# Side-chain changes in a nanobody against bacterial chorismate mutase

The nanobody covers a mostly helical surface of bacterial chorismate mutase, where a hydrophobic patch lies among charged side chains and beside a short loop. All structures and outcomes described here are computed, and none rests on a binding measurement.

Target sequence: MKHPADCESIEDVREAIDALDREIIYLIGSRARYVEVAAHFKTGEESVRATARQRTMLETRRRWADENGLDPDVIESLYRTLLSYFIDREMQEWRET

Starting nanobody: QVQLVESGGGSVQAGGSLRLSCAASGNILSLGPSGWFRQAPGKEREGVAALFPAYDFTYYADSVKGRFTVSLDNAKNTVYLQMNSLKPEDTALYYCAALRITYSEDGRARSSKAYWGQGTQVTVSA

The two are predicted to dock like this:
């Protein structure tokens, strides 16, 4: 994948973006596997403790967004969408089995 | 085989409280989400409350928010549903449920299996 400054054509740019998007999608899938496995190591809890951990996770992503020149609100919204997607998937598995 | 056994159901007047318990005979409550569904006569089974530990998230149906609390006691391998301010429309057969999610050793194969209790009746009279 060429560095932005090294791109010589629109085709070079498109090829780089495709490679980045493929990696992002791969990493989202990889993350999902680790997140589901993490459940094996969590103890019993009440809703308040779960909510606090979720908030801490989102605060970290907001900080990383800022460090990378991205709007923290937009990045938080993306991670909330991922959470909803995976929760809904697990809920559907319950309903269909 | 792993079993889920509910207890704590019964009859109560509107405004009352009940606490449902669900004991698992195996260690499946740490392998995915667990919680409670219900089915009233002539209606589809609906989710009531569930813990999703992978995502640090607790689900509640809109109709029970603020009145019901789901919790897990890992030492007793038991999930609970505390039901307060009960209404006649909460009358239903309540099922304990868990979803066991496992990955192969190389992490590439994911499988899931749902476990259901036989249900415990909750009846709320006006």
């Amino acid at each position: 994948m060429k560095h932005p400054a090294d791109c010589e054509s629109i085709e070079d740019v498109r090829e780089a973006i495709d490679a980045l998007d493929r990696e992002i999608i791969y990493l989202i899938g990889s993350r999902a596997r680790y997140v589901e496995v993490a459940a094996h190591f969590k103890t019993g809890e009440e809703s308040v403790r779960a909510t606090a951990r979720q908030r801490t996770m989102l605060e970290t992503r907001r900080r990383w967004a800022d460090e990378n020149g991205l709007d923290p609100d937009v990045i938080e919204s993306l991670y909330r969408t991922l959470l909803s997607y995976f929760i809904d998937r697990e809920m559907q598995e319950w309903r269909e089995t | 085989q792993v079993q889920l056994v509910e207890s704590g159901g019964g009859s109560v007047q509107a405004g009352g409280s009940l606490r449902l318990s669900c004991a698992a005979s195996g260690n499946i409550l740490s392998l995915g989400p667990s919680g409670w569904f219900r089915q009233a006569p002539g209606k589809e089974r609906e989710g009531v409350a569930a813990l999703f530990p992978a995502y640090d998230f607790t689900y509640y149906a809109d109709s029970v928010k603020g009145r019901f609390t789901v919790s897990l006691d890992n030492a007793k391998n038991t999930v609970y549903l505390q039901m307060n301010s009960l209404k006649p429309e909460d009358t239903a057969l309540y099922y304990c449920a868990a979803l066991r999610i496992t990955y192969s050793e190389d992490g590439r194969a994911r499988s899931s299996k749902a476990y259901w209790g036989q249900g415990t009746q909750v009846t709320v009279s006006a």

Numbering runs sequentially along each chain, without an antibody scheme. Each round is compared with the parent sequence, the best design up to that point.

## Round 1: A54N

Binder A54, in CDR2, rests against target V35. The asparagine variant is a poorer predicted binder and is dropped. N54 adds a hydrogen bond to the backbone of target A39, but binder F52, P53 and Y55 each lose a contact, suggesting that the larger side chain displaces its neighbors.

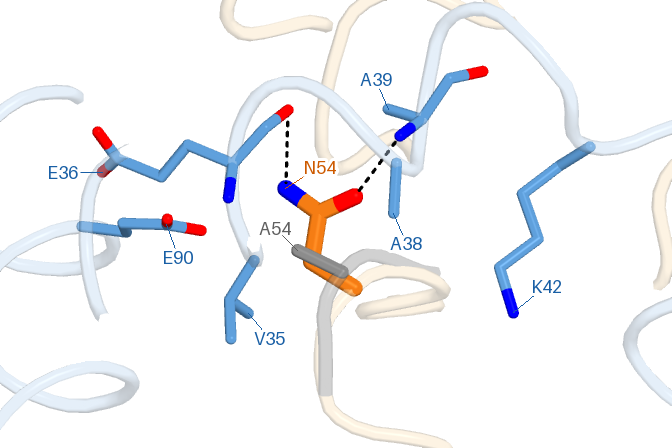
A54N near target V35, A39 and K42, with the old side chain gray, the new one orange and target residues blue. Dashes in these pictures mark polar contacts in a single prediction; the text follows the consensus of the predictions, so the two can differ.

## Round 2: S30R

S30 in CDR1 shares a backbone-to-backbone hydrogen bond with target H40. The predicted effect of arginine is neutral, and the parent sequence stays. R30 loses that bond and only grazes target A39 and H40, so the bond may matter little.

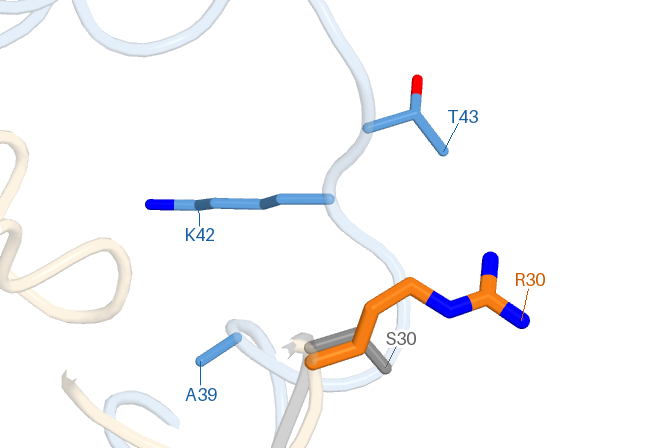
S30R beside target A39, K42 and T43.

## Round 3: A54S+T58E

In CDR2, A54 touches target V35 and T58 touches target S47. The pair leaves predicted affinity about unchanged and is not kept. S54 hydrogen-bonds to the backbone of target V35 and E36, while E58 finds no lasting partner. The changes may both be harmless, or they may cancel.

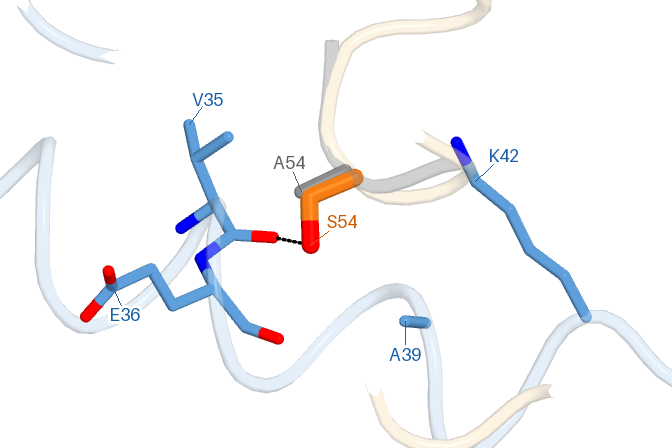
A54S with target V35, E36, A39 and K42.

## Round 4: T58I

Binder T58, which lies against target S47, now changes alone. Isoleucine gives a comparable predicted binder, so threonine remains. I58 keeps the same contact, which apparently does not need a hydroxyl group.

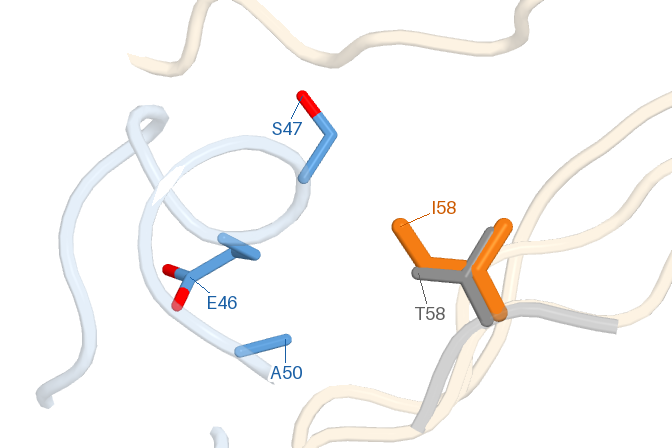
T58I next to target E46, S47 and A50.

## Round 5: D56G+Y103R

D56 in CDR2 forms salt bridges with target K42 and R53. Y103 in CDR3 lies across target R33, E36 and V37 and hydrogen-bonds to E36. The changes are expected to reduce affinity and are discarded. G56 loses both bridges, and R103 pairs with target E36 but approaches the positive R33 and R89. Lost attraction and new repulsion could both contribute.

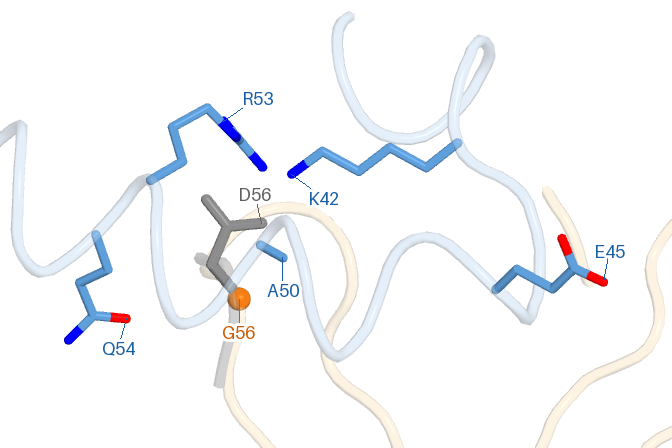
D56G among target K42, E45, A50 and R53.

## Round 6: P53L

P53 in CDR2 touches target A39, and its backbone hydrogen-bonds to target K42. Leucine makes a better predicted binder and enters the parent sequence. L53 keeps the bond and settles against K42. New hydrogen bonds link the binder's A54 backbone to target K42, and framework N74 to the backbone of target G44. Removing proline's constraint may let CDR2 fit this target loop more closely.

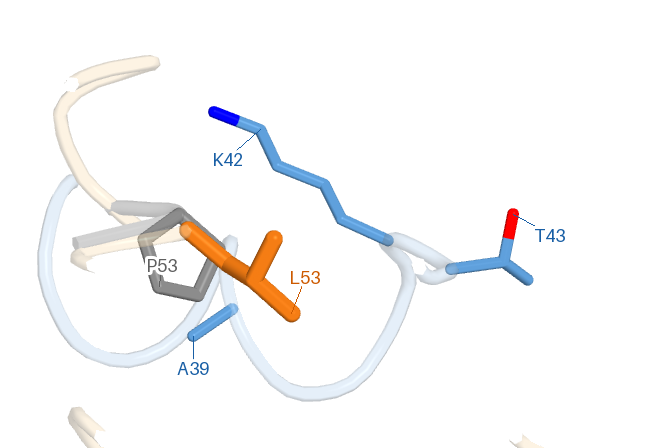
P53L beside target A39, K42 and T43.

## Round 7: L53I+R110Q

Binder L53 contacts target K42, while R110 in CDR3 forms salt bridges with target E36 and E93. The predicted effect is strongly negative, and neither change is kept. I53 shifts its packing to target A39, Q110 has no stable contact, and the framework loses its hold on target T43 and G44. The missing bridges are a plausible cause, but the two effects cannot be separated.

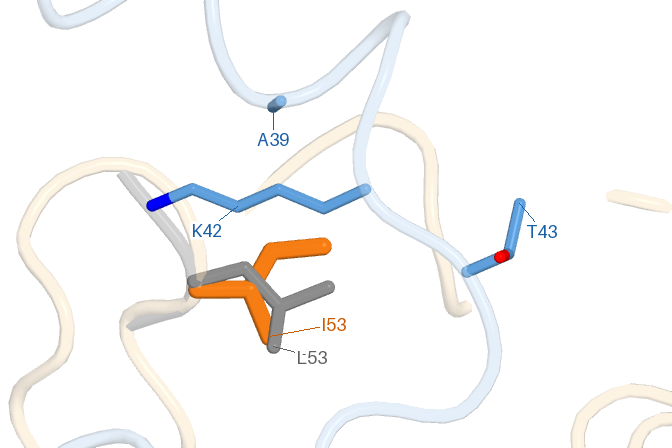
L53I with target A39, K42 and T43.

## Round 8: L99F+Y103F

In CDR3, L99 touches target E90, E93 and W94, and Y103 hydrogen-bonds to target E36. This variant is a poorer predicted binder, so the parent sequence stands. F99 trades target E90 for T97, while F103 retains its packing without the hydrogen bond. Either difference could account for the decline.

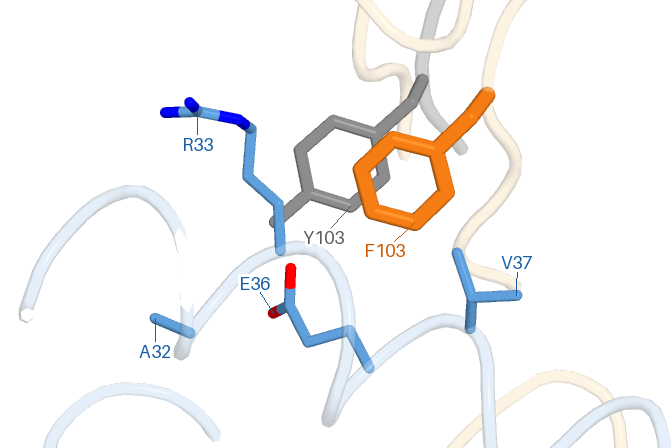
Y103F against target R33, E36 and V37.

## Round 9: A114S

A114 in CDR3 touches T97, the target's last residue. Serine is expected to leave affinity much the same and is not adopted. S114 adds hydrogen bonds to T97, but at a chain end these may merely replace bonds to water.

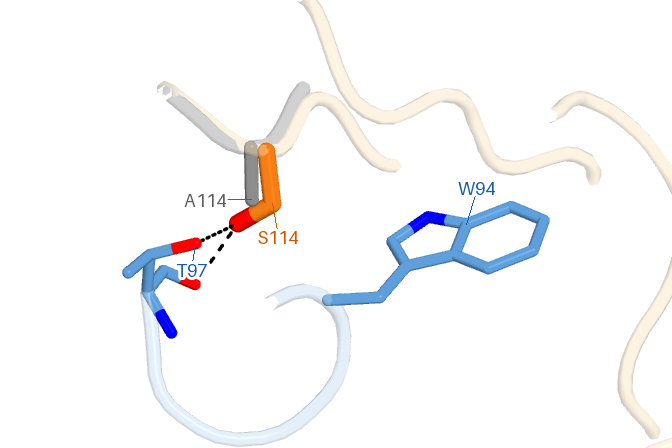
A114S near target W94 and T97.

## Round 10: A54L

Binder A54 now touches target V35 and bonds through its backbone to target K42. Leucine is expected to reduce affinity sharply and is rejected. L54 contacts target A39 and T51 instead, and K42 loses its packing with binder L53 and its salt bridge with D56. Together with the asparagine and serine results, this suggests room for only a small side chain.

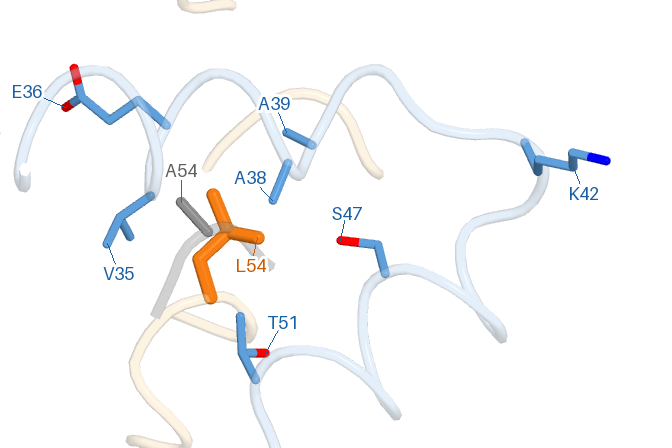
A54L among target V35, A39, K42 and T51.

## Round 11: F57M

F57 in CDR2 leans on target I87. With methionine, the design is a much poorer predicted binder, and phenylalanine stays. M57 still reaches I87, but binder L53 and N74 lose contacts with the target loop. A rigid ring may support the shape of CDR2, although the contacts do not explain so large a drop.

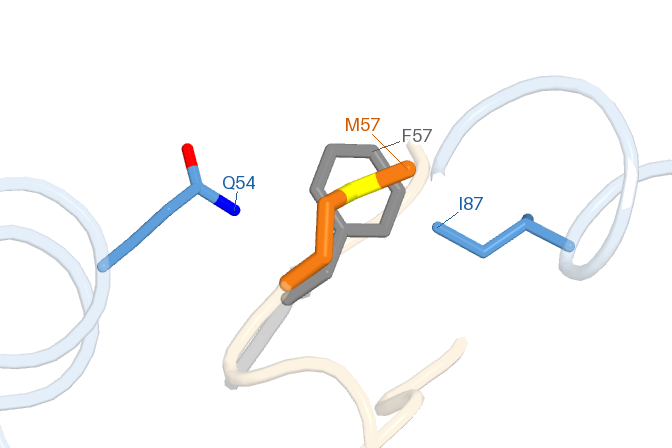
F57M beside target Q54 and I87.

## Round 12: L53K+L99T

Binder L53 sits against target K42, and L99 against target E90, E93 and W94. A large negative predicted effect rules the pair out. K53 keeps its backbone bond but packs against target A39, while T99 only brushes target W94. Lost hydrophobic contact and a positive charge near K42 are both possible causes.

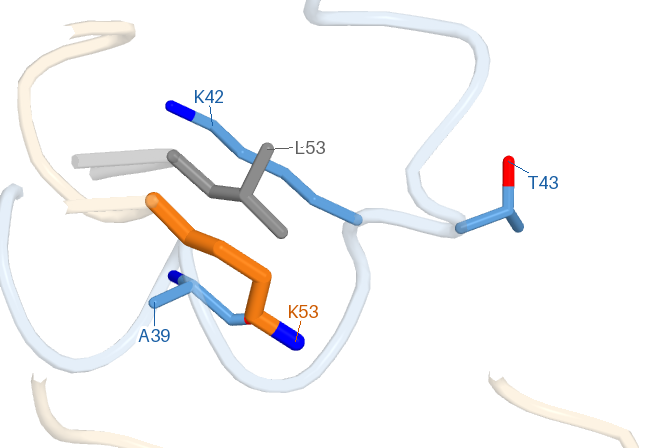
L53K near target A39, K42 and T43.

## Round 13: S34W+A98Y

S34 in CDR1 lies at the edge of target W94, to which the backbone of A98 in CDR3 hydrogen-bonds. The predicted effect is negative, and the parent sequence is retained. Neither new ring makes much contact with W94, and the hydrogen bond disappears, perhaps because the bulk disturbs the fit.

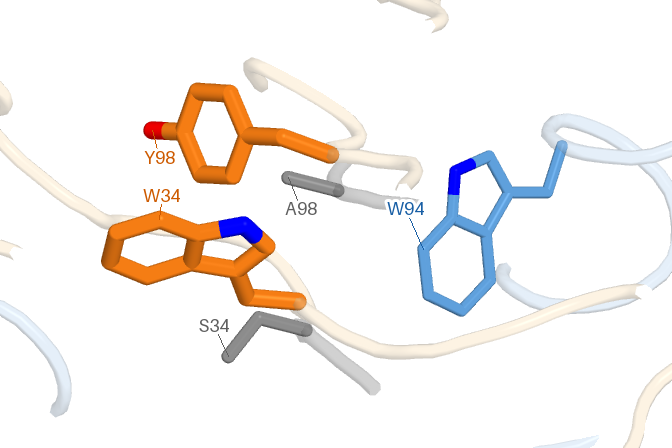
A98Y and S34W around target W94.

## Round 14: L31Y+G35L

In CDR1, L31 rests on target H40, and G35 makes marginal contact with target W94. The result is a far poorer predicted binder and is set aside. Y31 stays on H40 and L35 reaches W94, but binder A50 loses W94 and framework F37 loses target M91. Leucine may crowd this site, though a cost from tyrosine cannot be excluded.

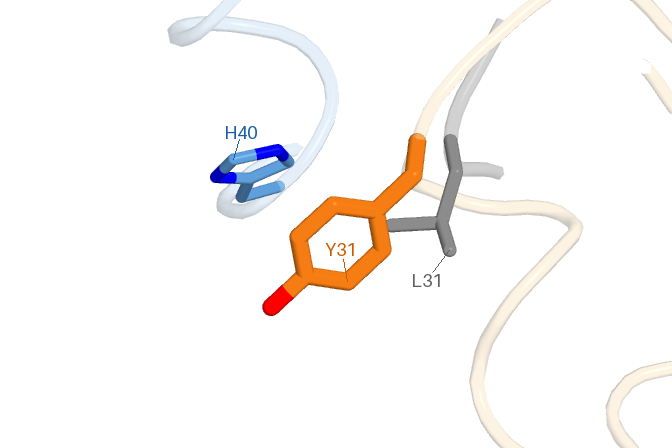
L31Y next to target H40.

## Round 15: F57L

Binder F57, which contacts target I87, becomes leucine. The change is expected to reduce affinity and is not carried forward. L57 touches both L83 and I87 of the target, yet binder Y55 and N74 lose hydrogen bonds. As with methionine, hydrophobicity alone seems unable to replace the ring.

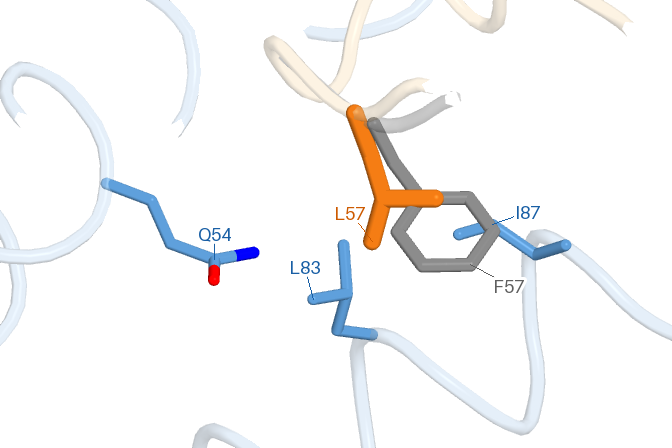
F57L with target Q54, L83 and I87.

## Round 16: D56G+S112A

Binder D56 bridges target K42 and R53, while S112 in CDR3 scarcely meets target E93. Their replacement has a negative predicted effect, so both remain. G56 forfeits the salt bridges, and A112 stays peripheral. Both rounds containing D56G decline, which points to the aspartate without isolating it.

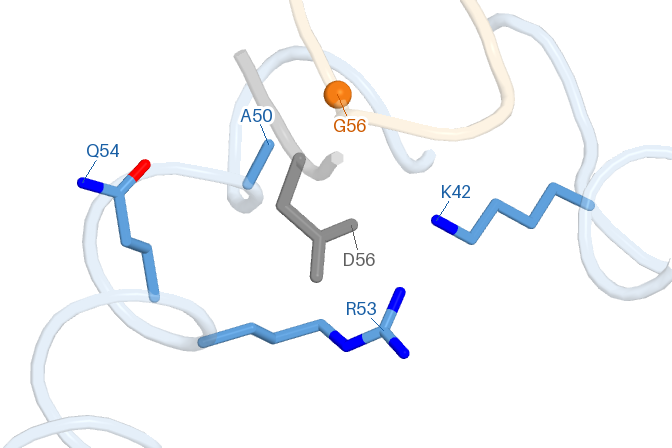
D56G near target K42, A50 and R53.

## Round 17: L31H+Y55H

Binder L31 touches target H40. Y55 in CDR2 contacts target V35, L83, F86, I87 and E90, with hydrogen bonds to target E90 and Q54. The pair is expected to enhance affinity and joins the parent sequence. H31 stays on H40, while H55 keeps F86, I87 and the bond to E90 but gives up its other partners. The smaller ring may let CDR2 settle differently, as binder F52, L53 and A54 gain contacts. Other contacts are lost, however, and neither histidine can be credited alone.

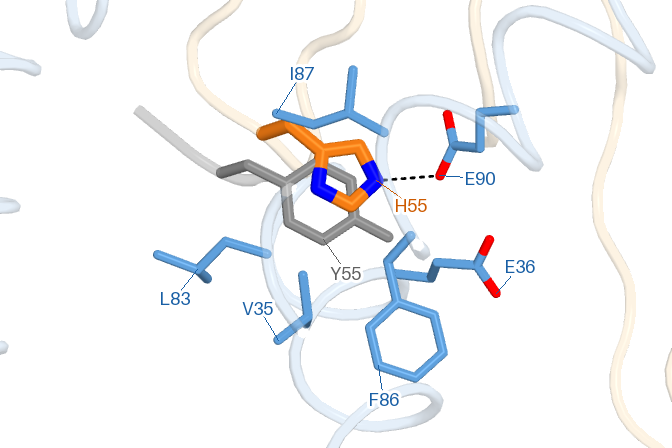
Y55H among target V35, F86, I87 and E90.

## The resulting design

The best design carries L31H+P53L+Y55H. It is a far better predicted binder than the starting nanobody, and its interface is modelled with moderate confidence.

Final sequence: QVQLVESGGGSVQAGGSLRLSCAASGNILSHGPSGWFRQAPGKEREGVAALFLAHDFTYYADSVKGRFTVSLDNAKNTVYLQMNSLKPEDTALYYCAALRITYSEDGRARSSKAYWGQGTQVTVSA

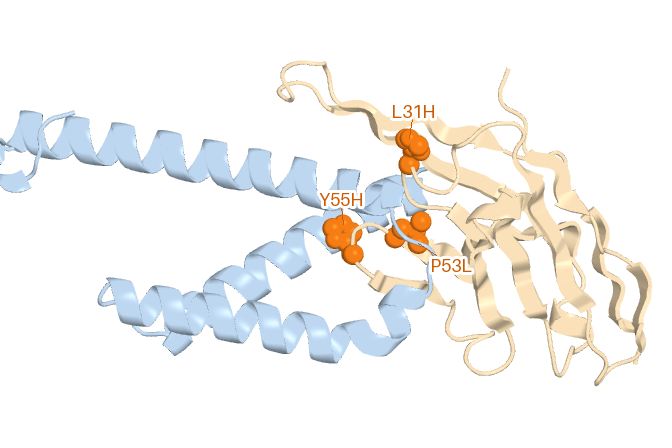
The final complex, with the target pale blue, the binder pale orange and the side chains changed by L31H+P53L+Y55H as orange spheres.

## What this target wants from a binder

The predictions favor a CDR2 that fits both the loop around target K42 and the helix bearing target F86, I87, E90 and M91. On the binder, this means leucine at 53, a small residue at 54, an acidic one at 56 and an aromatic ring at 57. Histidine at 55, bonded to target E90, is favored in combination with histidine at 31.

In CDR3, the favored designs keep hydrophobic L99 against target W94, the Y103 hydroxyl on target E36, and positive R110 between target E36 and E93, although this evidence comes from paired changes. Binder positions 30, 58 and 114 tolerate the changes tried without benefit.

The predictions argue against bulk at binder position 54 and, less directly, against crowding target W94 or removing salt bridges. An added hydrogen bond or contact is not by itself a sign of improvement, especially when neighboring residues lose theirs.